# Editing a minibinder against Shewanella FliL

The target is the flagellar protein FliL from Shewanella.

Target sequence: MAIGSKKIGKLSGLTMVFLAWSAGIFWVGWKSPELFGEPFTAFEPAPKVAQFYPLEKFIFSVPGKDTSHYLLLEMALKSRSDDAANIIRDADPLIKNALMKMFSQKEYEELHASHQLELLQTEAQVLLATVLTENNFSIELDDVLFTRMVIQ

Starting minibinder: DLMIKMIILELLRATIANIRYLRRRRDRIKNSPEADSEPGKRAIRIVDFLIRIGKELLREFRKLLNQ

Predicted complex (target, then binder):
């Protein structure tokens, strides 16, 4: 009972802050106020065709119960941003660091045991989008696709 | 446990979307004729403040995801 409530309480508090912040964004404007569901703007022109940007292969050390394992990972980033190639190249160390941290927190049994490929891809996509946004890179990261994953 | 993780991932996605919206709005104000006006300058400051809050939320949600 008590063990999980600290995390749930913190999540609840952060969610309340998120809602207040979102409400504040709704009220932002030197323009006429519009309700959230009010529109417009579609606004931006037709989106560009998404392209895939393969990354260099990664080898990570993954902890296991008895010993460390190695994970070989090949992936591509899907983005429709015009400057995606340059941004990915410029942010290469940041992308590598974020992925290294993500997979270092995974255990071998977690990665091996299930059909978690889609969850891992979603987690990686959100993580990379978060890190790139925090560091002021203006890239829209549509997807992360693992093209090869080998665990030894 | 998995449900909590998915909730945090969705909150992260929503926070990123809000930050993208704020950045686009800031850029539109900066490119408008009103950019040098006092109301325009105040609007840019307010939007920049909201972006900073969003980046803190990203950081905090990411911490919670990892623990």
């Amino acid at each position: 009972m008590a063990i999980g409530s600290k995390k749930i309480g913190k999540l609840s508090g952060l969610t309340m802050v998120f809602l207040a912040w979102s409400a504040g964004i709704f009220w932002v404007g030197w323009k006429s106020p519009e309700l959230f569901g009010e529109p417009f703007t579609a606004f931006e022109p037709a989106p560009k065709v998404a392209q895939f940007y393969p990354l260099e292969k990664f080898i990570f050390s993954v902890p296991g119960k008895d010993t460390s394992h190695y994970l070989l990972l090949e992936m591509a980033l899907k983005s429709r941003s015009d400057d995606a190639a340059n941004i990915i190249r410029d942010a290469d160390p940041l992308i590598k660091n974020a992925l290294m941290k993500m997979f270092s927190q995974k255990e071998y049994e977690e990665l091996h045991a299930s059909h978690q490929l889609e969850l891992l891809q979603t987690e990686a996509q959100v993580l990379l989008a978060t890190v790139l946004t925090e560091n002021n890179f203006s890239i829209e990261l549509d997807d992360v696709l693992f093209t090869r994953m080998v665990i030894q | 446990d998995l449900m909590i993780k998915m909730i945090i991932l969705e909150l992260l996605r929503a926070t990123i979307a809000n930050i993208r919206y704020l950045r686009r709005r800031r850029d539109r104000i900066k490119n408008s004729p009103e950019a040098d006006s006092e109301p325009g300058k105040r609007a840019i400051r307010i939007v920049d403040f909201l972006i900073r809050i969003g980046k803190e939320l990203l950081r905090e949600f990411r911490k919670l995801l990892n623990q």

Every structure here, and every verdict on whether an edit helps, hurts or leaves binding alone, is computed rather than measured.

## Round 1: Leu11→Phe + Leu12→Phe + Arg62→Val

Together, these edits are predicted to weaken binding severely. In the starting design, the two leucines on the binder's first helix rest against the target's Phe18 and Val126, while Arg62 on its second helix forms a salt bridge with FliL's Glu134. The variant cannot be placed reliably on the target. The larger rings may not fit, or the lost charge pair may matter. The starting design remains the incumbent, the version that new edits build on.

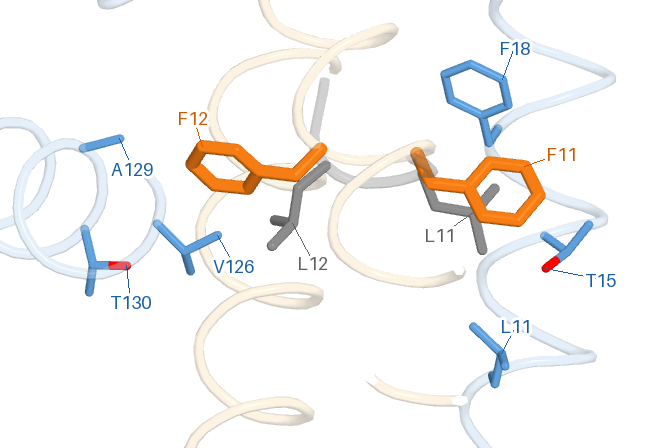
Leu11→Phe and Leu12→Phe near the target's Phe18 and Val126, with old side chains in gray, new ones in orange and target residues in blue. Only one of the repeated predictions is pictured each time, with dashes for its possible hydrogen bonds; a bond that most other predictions lack is treated as absent in the text.

## Round 2: Arg25→Gln

This edit is predicted to be harmless. Arg25, on the first helix, has no stable partner in the starting design. The shorter, neutral glutamine meets the target's Phe36, and binder Arg23 gains a hydrogen bond to the backbone of FliL's Phe137. The added contacts bring no clear advantage, so the edit is dropped.

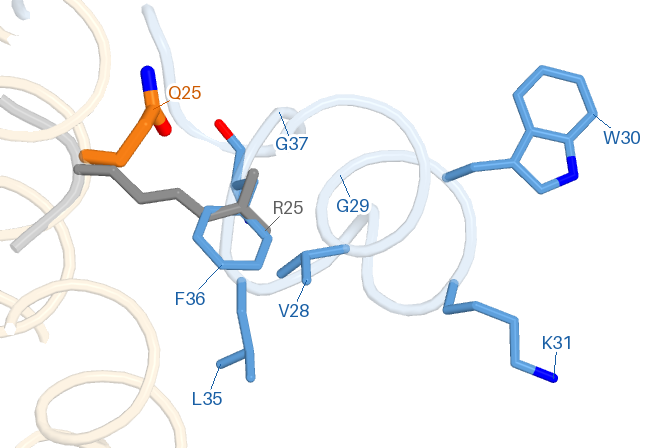
Arg25→Gln beside the target's Val28, Leu35 and Phe36.

## Round 3: Leu9→Ala + Leu58→Ala

The pair comes out behind in the prediction. Binder Leu9 lies against the target's Val126, and Leu58, on the second helix, covers the target's Thr130, Thr133 and Glu134. Alanine loses the first contact and only grazes Thr130 and Glu134. The salt bridge from binder Lys5 to FliL's Glu123 also disappears. A methyl group is probably too short to fill one or both spaces, and the leucines stay.

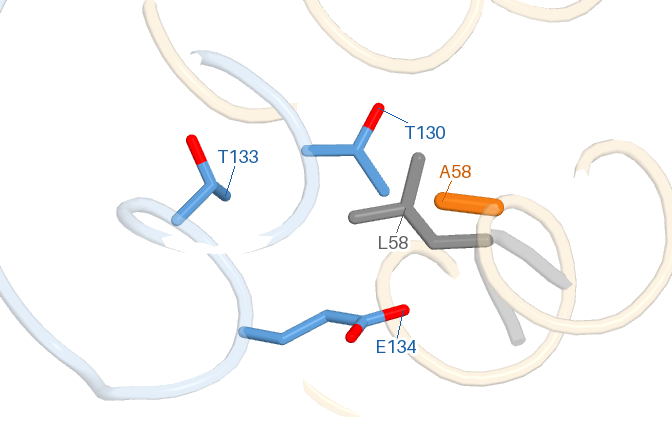
Leu58→Ala opposite the target's Thr130, Thr133 and Glu134.

## Round 4: Ile16→Leu + Leu50→Phe

The result is a predicted gain. On the binder's second helix, Leu50 touches the target's Ile25 and makes a backbone hydrogen bond to its Trp21. Phenylalanine keeps that bond and spreads across FliL's Trp21, Gly24, Ile25 and Val28. Glycine has no side chain, so Gly24 plausibly leaves a hollow that suits a flat ring.

On the first helix, Leu16 keeps the target's Ala129 and trades Thr130 for Thr133. The ring is the more obvious explanation, but neither edit is tested alone. Both enter the new incumbent.

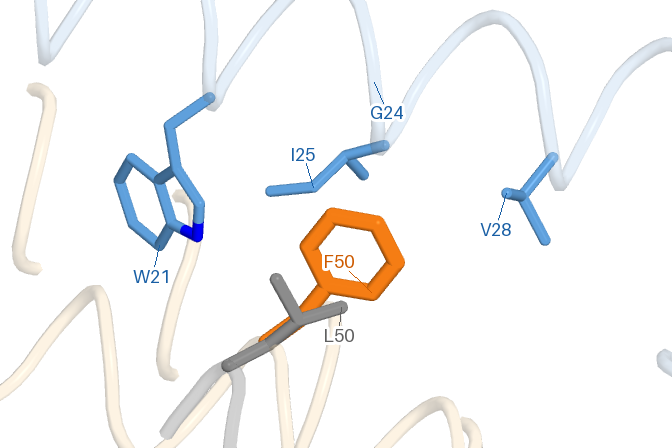
Leu50→Phe with the target's Trp21, Gly24, Ile25 and Val28.

## Round 5: Ala17→Lys + Arg25→Gln

These first-helix edits are predicted to be harmful. Binder position 17 makes no lasting contact as either alanine or lysine. Arg25 brushes the target's Phe36 in the incumbent, and glutamine loses that touch. Elsewhere, binder Arg28 loses its salt bridge to FliL's Glu44, and binder Val47 leaves Phe36. This round alone cannot divide the blame, and neither edit is kept.

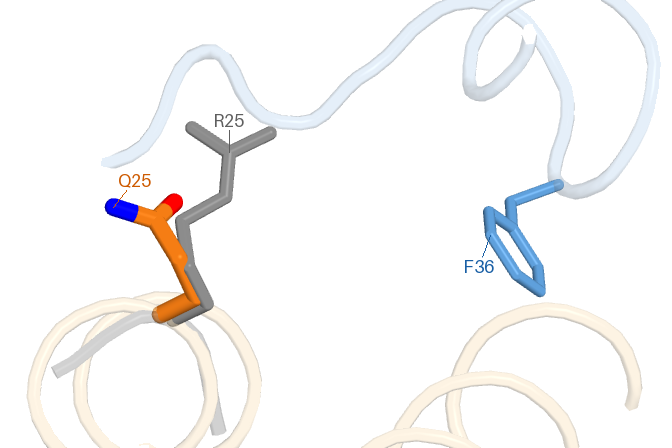
Arg25→Gln near the target's Phe36.

## Round 6: Pro39→Ile + Arg62→Lys + Leu64→Ile

Predicted binding holds level with these second-helix edits. Ile39 settles against the target's Phe36, whereas proline only skims its Leu35. Lys62 preserves the positive charge and the salt bridge to FliL's Glu134, but gives up arginine's contact with Thr130 and Val131. Ile64 adds the target's Leu14 to its existing neighbors. Small gains and losses may cancel, and the incumbent stands.

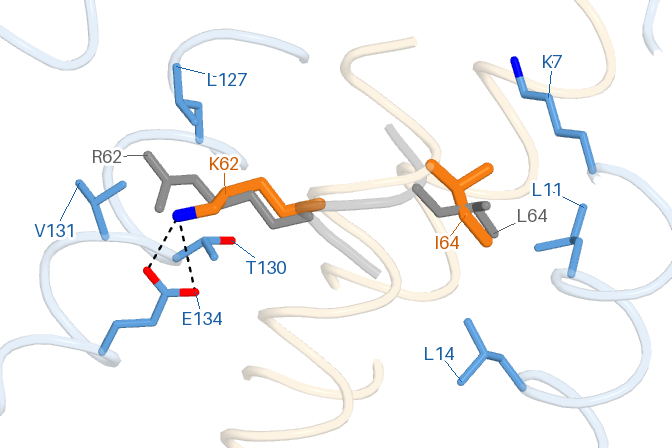
Leu64→Ile and Arg62→Lys with the target's Lys7, Leu11, Leu14 and Glu134.

## Round 7: Pro39→Gly

The prediction is essentially unchanged. Pro39, early in the binder's second helix, makes only glancing contact with the target's Leu35, and glycine has no consistent partner. There seems to be little at the interface to lose by removing this side chain. The incumbent keeps its proline.

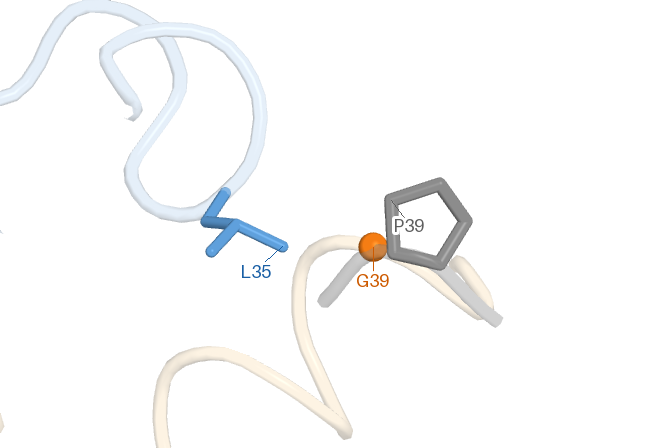
Pro39→Gly next to the target's Leu35.

## Round 8: Thr15→Phe + Arg20→His

A large predicted loss follows these first-helix edits. Binder Thr15 sits against the target's Trp21, and phenylalanine reaches its Phe18 as well. Meanwhile binder Leu11 loses Phe18, suggesting that the new ring crowds out a neighbor. His20 still touches FliL's Glu140, but mostly neutral histidine offers an acidic partner less attraction than arginine does. Either edit could be responsible, and both are discarded.

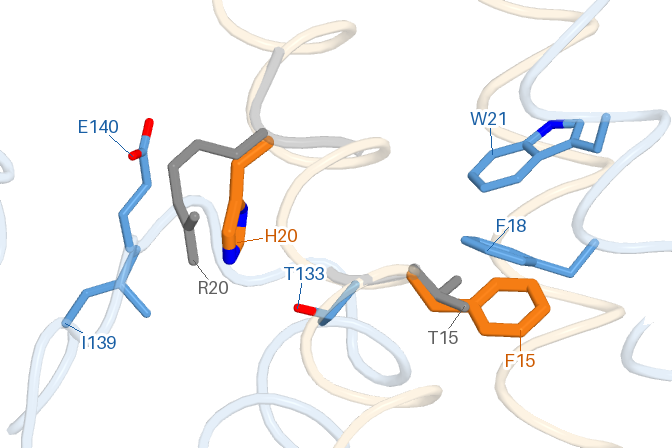
Thr15→Phe and Arg20→His with the target's Phe18, Trp21 and Glu140.

## Round 9: Arg25→Gln

On this incumbent, the edit is predicted to weaken binding. Glutamine loses arginine's light touch on the target's Phe36. Binder Arg28, Val47 and Leu58 also lose their contacts with FliL's Glu44, Phe36 and Glu134, respectively, though it is unclear which of these matters. The same edit is neutral in round 2, so its effect evidently depends on the surrounding sequence. It could also account for round 5 by itself. Arg25 stays.

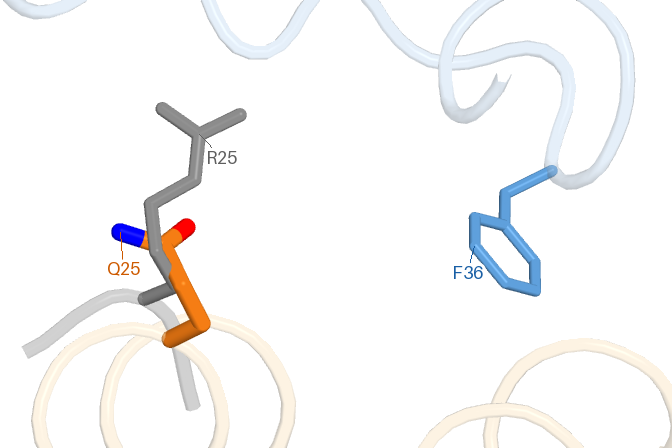
Arg25→Gln and the target's Phe36.

## Round 10: Ile46→Val

This edit comes out even in the prediction. On the second helix, Ile46 just reaches the target's Val28, while the smaller valine rests on its Phe36. The binder's Arg28 and Val47 lose the same contacts as in round 9, so those losses alone are a poor explanation for that setback. The incumbent is retained.

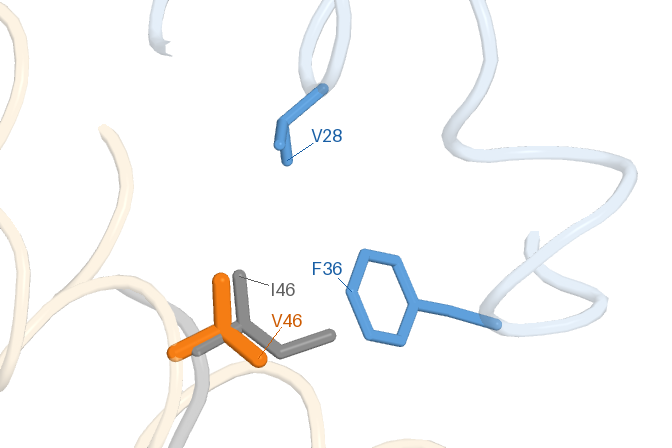
Ile46→Val with the target's Val28 and Phe36.

## Round 11: Arg28→Asn + Ile53→Tyr

Neither a gain nor a loss is predicted. Short, neutral Asn28 on the first helix gives up arginine's contact with the target's Phe40 and its salt bridge to Glu44. On the second helix, Tyr53 keeps FliL's Trp21 and extends to Val17. The ring may compensate, or the salt bridge may be worth little, as round 10 suggests. Neither edit is carried forward.

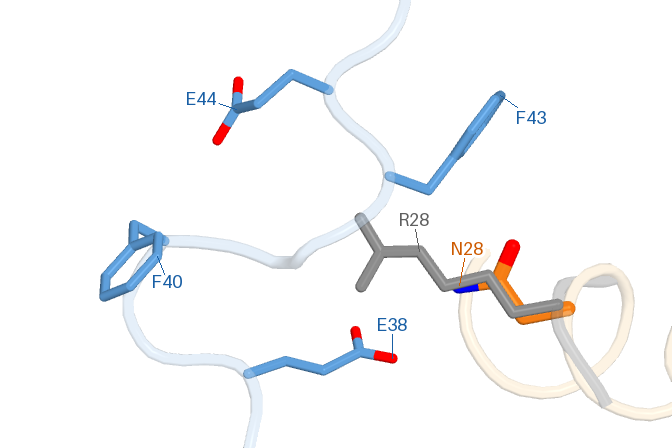
Arg28→Asn near the target's Phe40 and Glu44.

## Round 12: Arg20→Tyr + Pro39→Gly + Ile46→Val

This combination is predicted to strengthen binding. Where binder Arg20 leans only on the target's Glu140, tyrosine lies along the loop residues Ser138, Ile139 and Glu140 and hydrogen-bonds to FliL's Ser81. Binder Val46 meets the target's Val28 and Phe36, and Gly39 comes just within reach of Phe36.

The edits at 39 and 46 are each neutral alone on the same incumbent. That points to tyrosine's broader coverage of the loop, although a joint effect remains possible. All three join the incumbent.

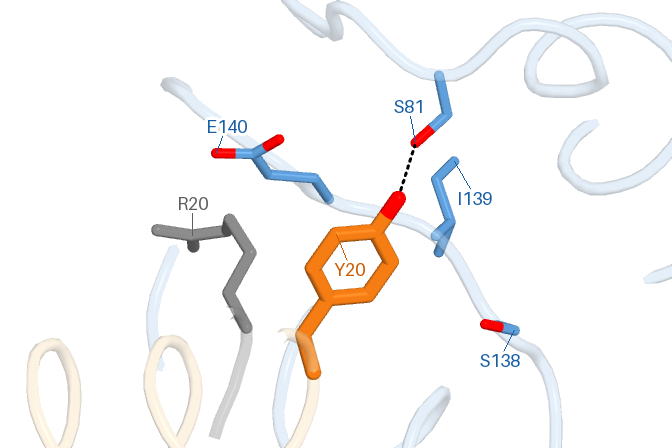
Arg20→Tyr with the target's Ser81, Ser138, Ile139 and Glu140.

## Round 13: Tyr20→Val + Leu22→Val + Ile53→Val

The three valines are predicted to be harmless. Val20 loses the hydrogen bond to the target's Ser81 but covers the same loop residues, which suggests that coverage matters more than tyrosine's hydroxyl. Val22 and Val53 retain FliL's Ile25 and Trp21, respectively. New polar contacts, including a salt bridge from binder Arg24 to the target's Asp83, may offset the trimming. The incumbent does not change.

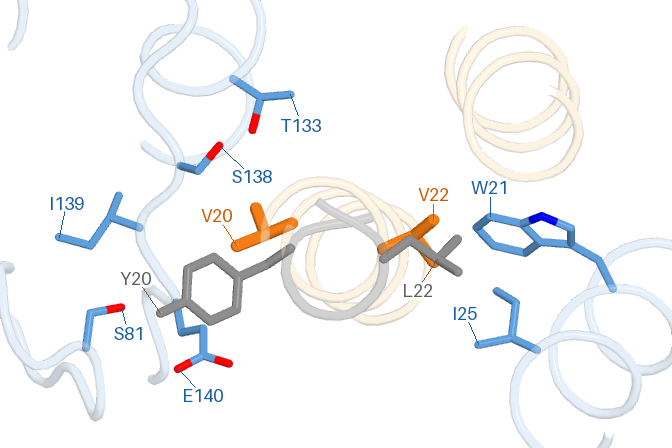
Tyr20→Val and Leu22→Val with the target's Ile25, Ser81, Ser138, Ile139 and Glu140.

## Round 14: Ile4→Val + Leu22→Ile

In the prediction, this first-helix pair ties with the incumbent. Val4 slips off the target's Ile8 and only grazes FliL's Lys7 and Leu11. Ile22 keeps the target's Ile25 and adds Trp21, while binder Tyr21 loses Ile25. These modest hydrophobic swaps seem tolerable together, but are not adopted.

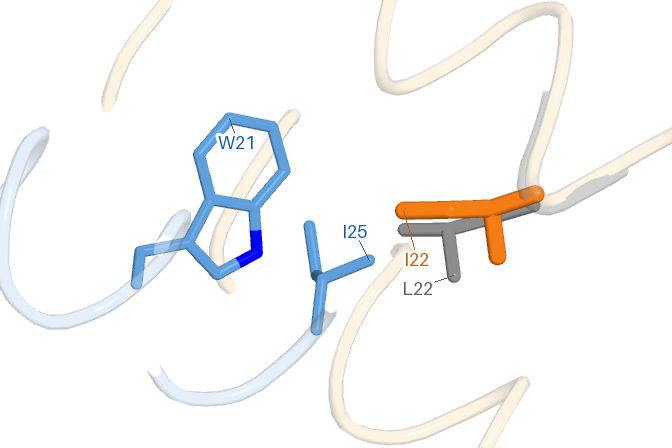
Leu22→Ile against the target's Trp21 and Ile25.

## Round 15: Leu12→Met

Methionine comes out ahead in the prediction. Leu12, on the first helix, contacts the target's Val126, and Met12 spans both Val126 and Thr130. Its long, unbranched chain probably follows the helical surface more easily. The effect may also be partly indirect: binder Thr15 gains FliL's Phe18, and binder Tyr20 and Arg23 gain hydrogen bonds to the target backbone at Leu141 and Ile139, although binder Leu9 and Arg13 shed some contacts. This variant becomes the incumbent.

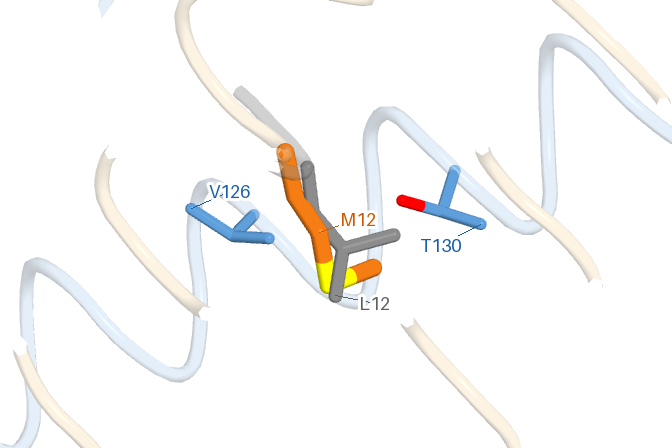
Leu12→Met beside the target's Val126 and Thr130.

## Round 16: Lys30→Leu

Predicted binding stays about where it is. Position 30 on the binder's first helix has no persistent contact with FliL as lysine or leucine, so the added hydrophobic surface apparently has nothing on the target to bury against. Lysine is retained.

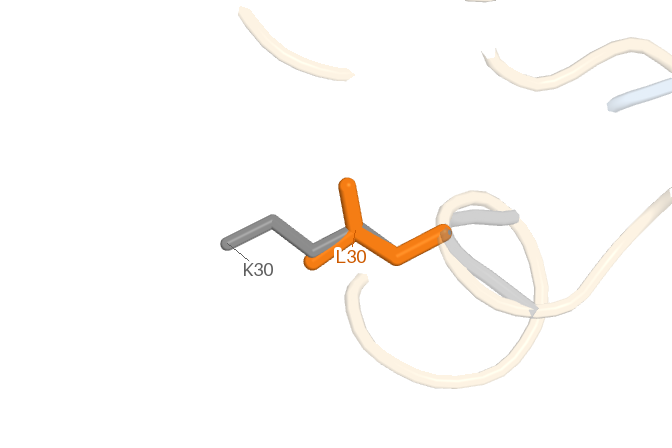
Lys30→Leu, with no target residue near enough to draw.

## Round 17: Leu58→Phe + Phe61→Arg

These second-helix edits are predicted to be very harmful. Binder Phe61 rests on the target's hydrophobic Leu14 and Phe18. Arginine still reaches both and hydrogen-bonds to the Leu14 backbone, but placing a charge there is probably costly. Phe58 keeps FliL's Thr130 and loses Thr133, while binder Met12 loses Thr130 and binder Leu11 loses Phe18. Buried charge, crowding or both could explain the result, and neither edit is kept.

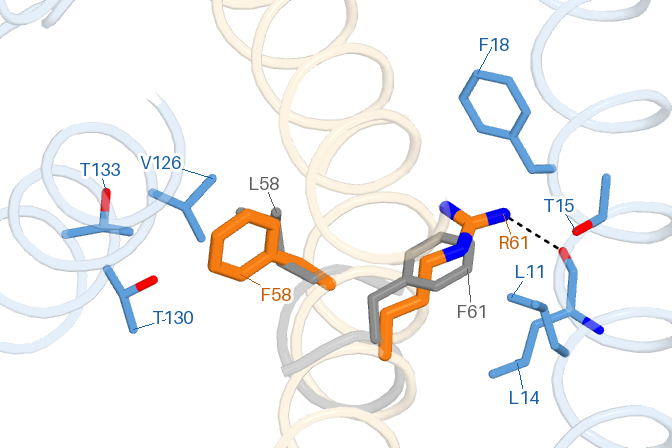
Phe61→Arg and Leu58→Phe with the target's Leu14, Phe18, Thr130 and Thr133.

## What FliL wants from a binder

The best design is the incumbent from round 15, which comes out far ahead of the start in the prediction. It carries Leu12→Met + Ile16→Leu + Arg20→Tyr + Pro39→Gly + Ile46→Val + Leu50→Phe.

Final sequence: DLMIKMIILELMRATLANIYYLRRRRDRIKNSPEADSEGGKRAIRVVDFFIRIGKELLREFRKLLNQ

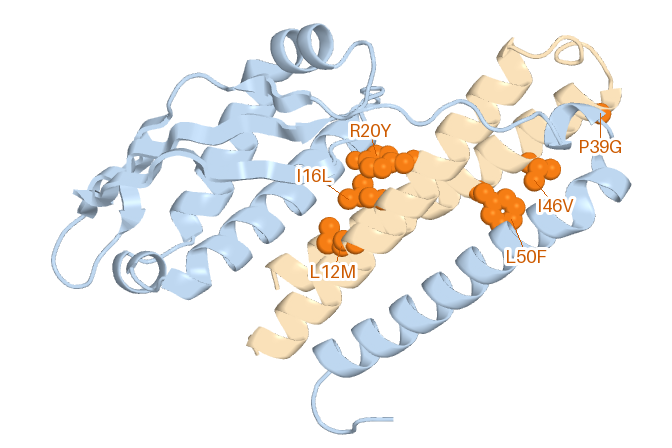
The whole final complex, with the target in pale blue, the binder in pale orange and side chains that differ from the start as orange spheres.

The predictions favor a largely hydrophobic face along the FliL helix bearing Leu14, Phe18, Trp21 and Ile25. The binder supplies it through Leu11, Thr15, Phe50, Leu57 and Phe61, with the ring at 50 lying over the target's Gly24. Binder positions 22 and 53 appear more forgiving of hydrophobic side chains of different sizes.

Along the target's Val126, Ala129, Thr130 and Thr133, the favored designs use substantial aliphatic side chains: leucine at binder positions 9, 16 and 58, and flexible methionine at 12, the only predicted gain traced to a lone edit. At binder position 20, they favor covering FliL's loop from Ser138 to Glu140, as both tyrosine and valine do. Around these patches, the best design pairs its Lys5, Arg24 and Arg62 with the target's Glu123, Glu140 and Glu134, and keeps its Arg25, where glutamine can bring a predicted loss.

The predictions argue against phenylalanine at binder positions 11, 12, 15 and 58, alanine at 9 and 58, and a charge at 61, though each of these warnings comes from combined edits. Overall, they favor side chains that cover more of FliL without crowding the binder's hydrophobic contacts.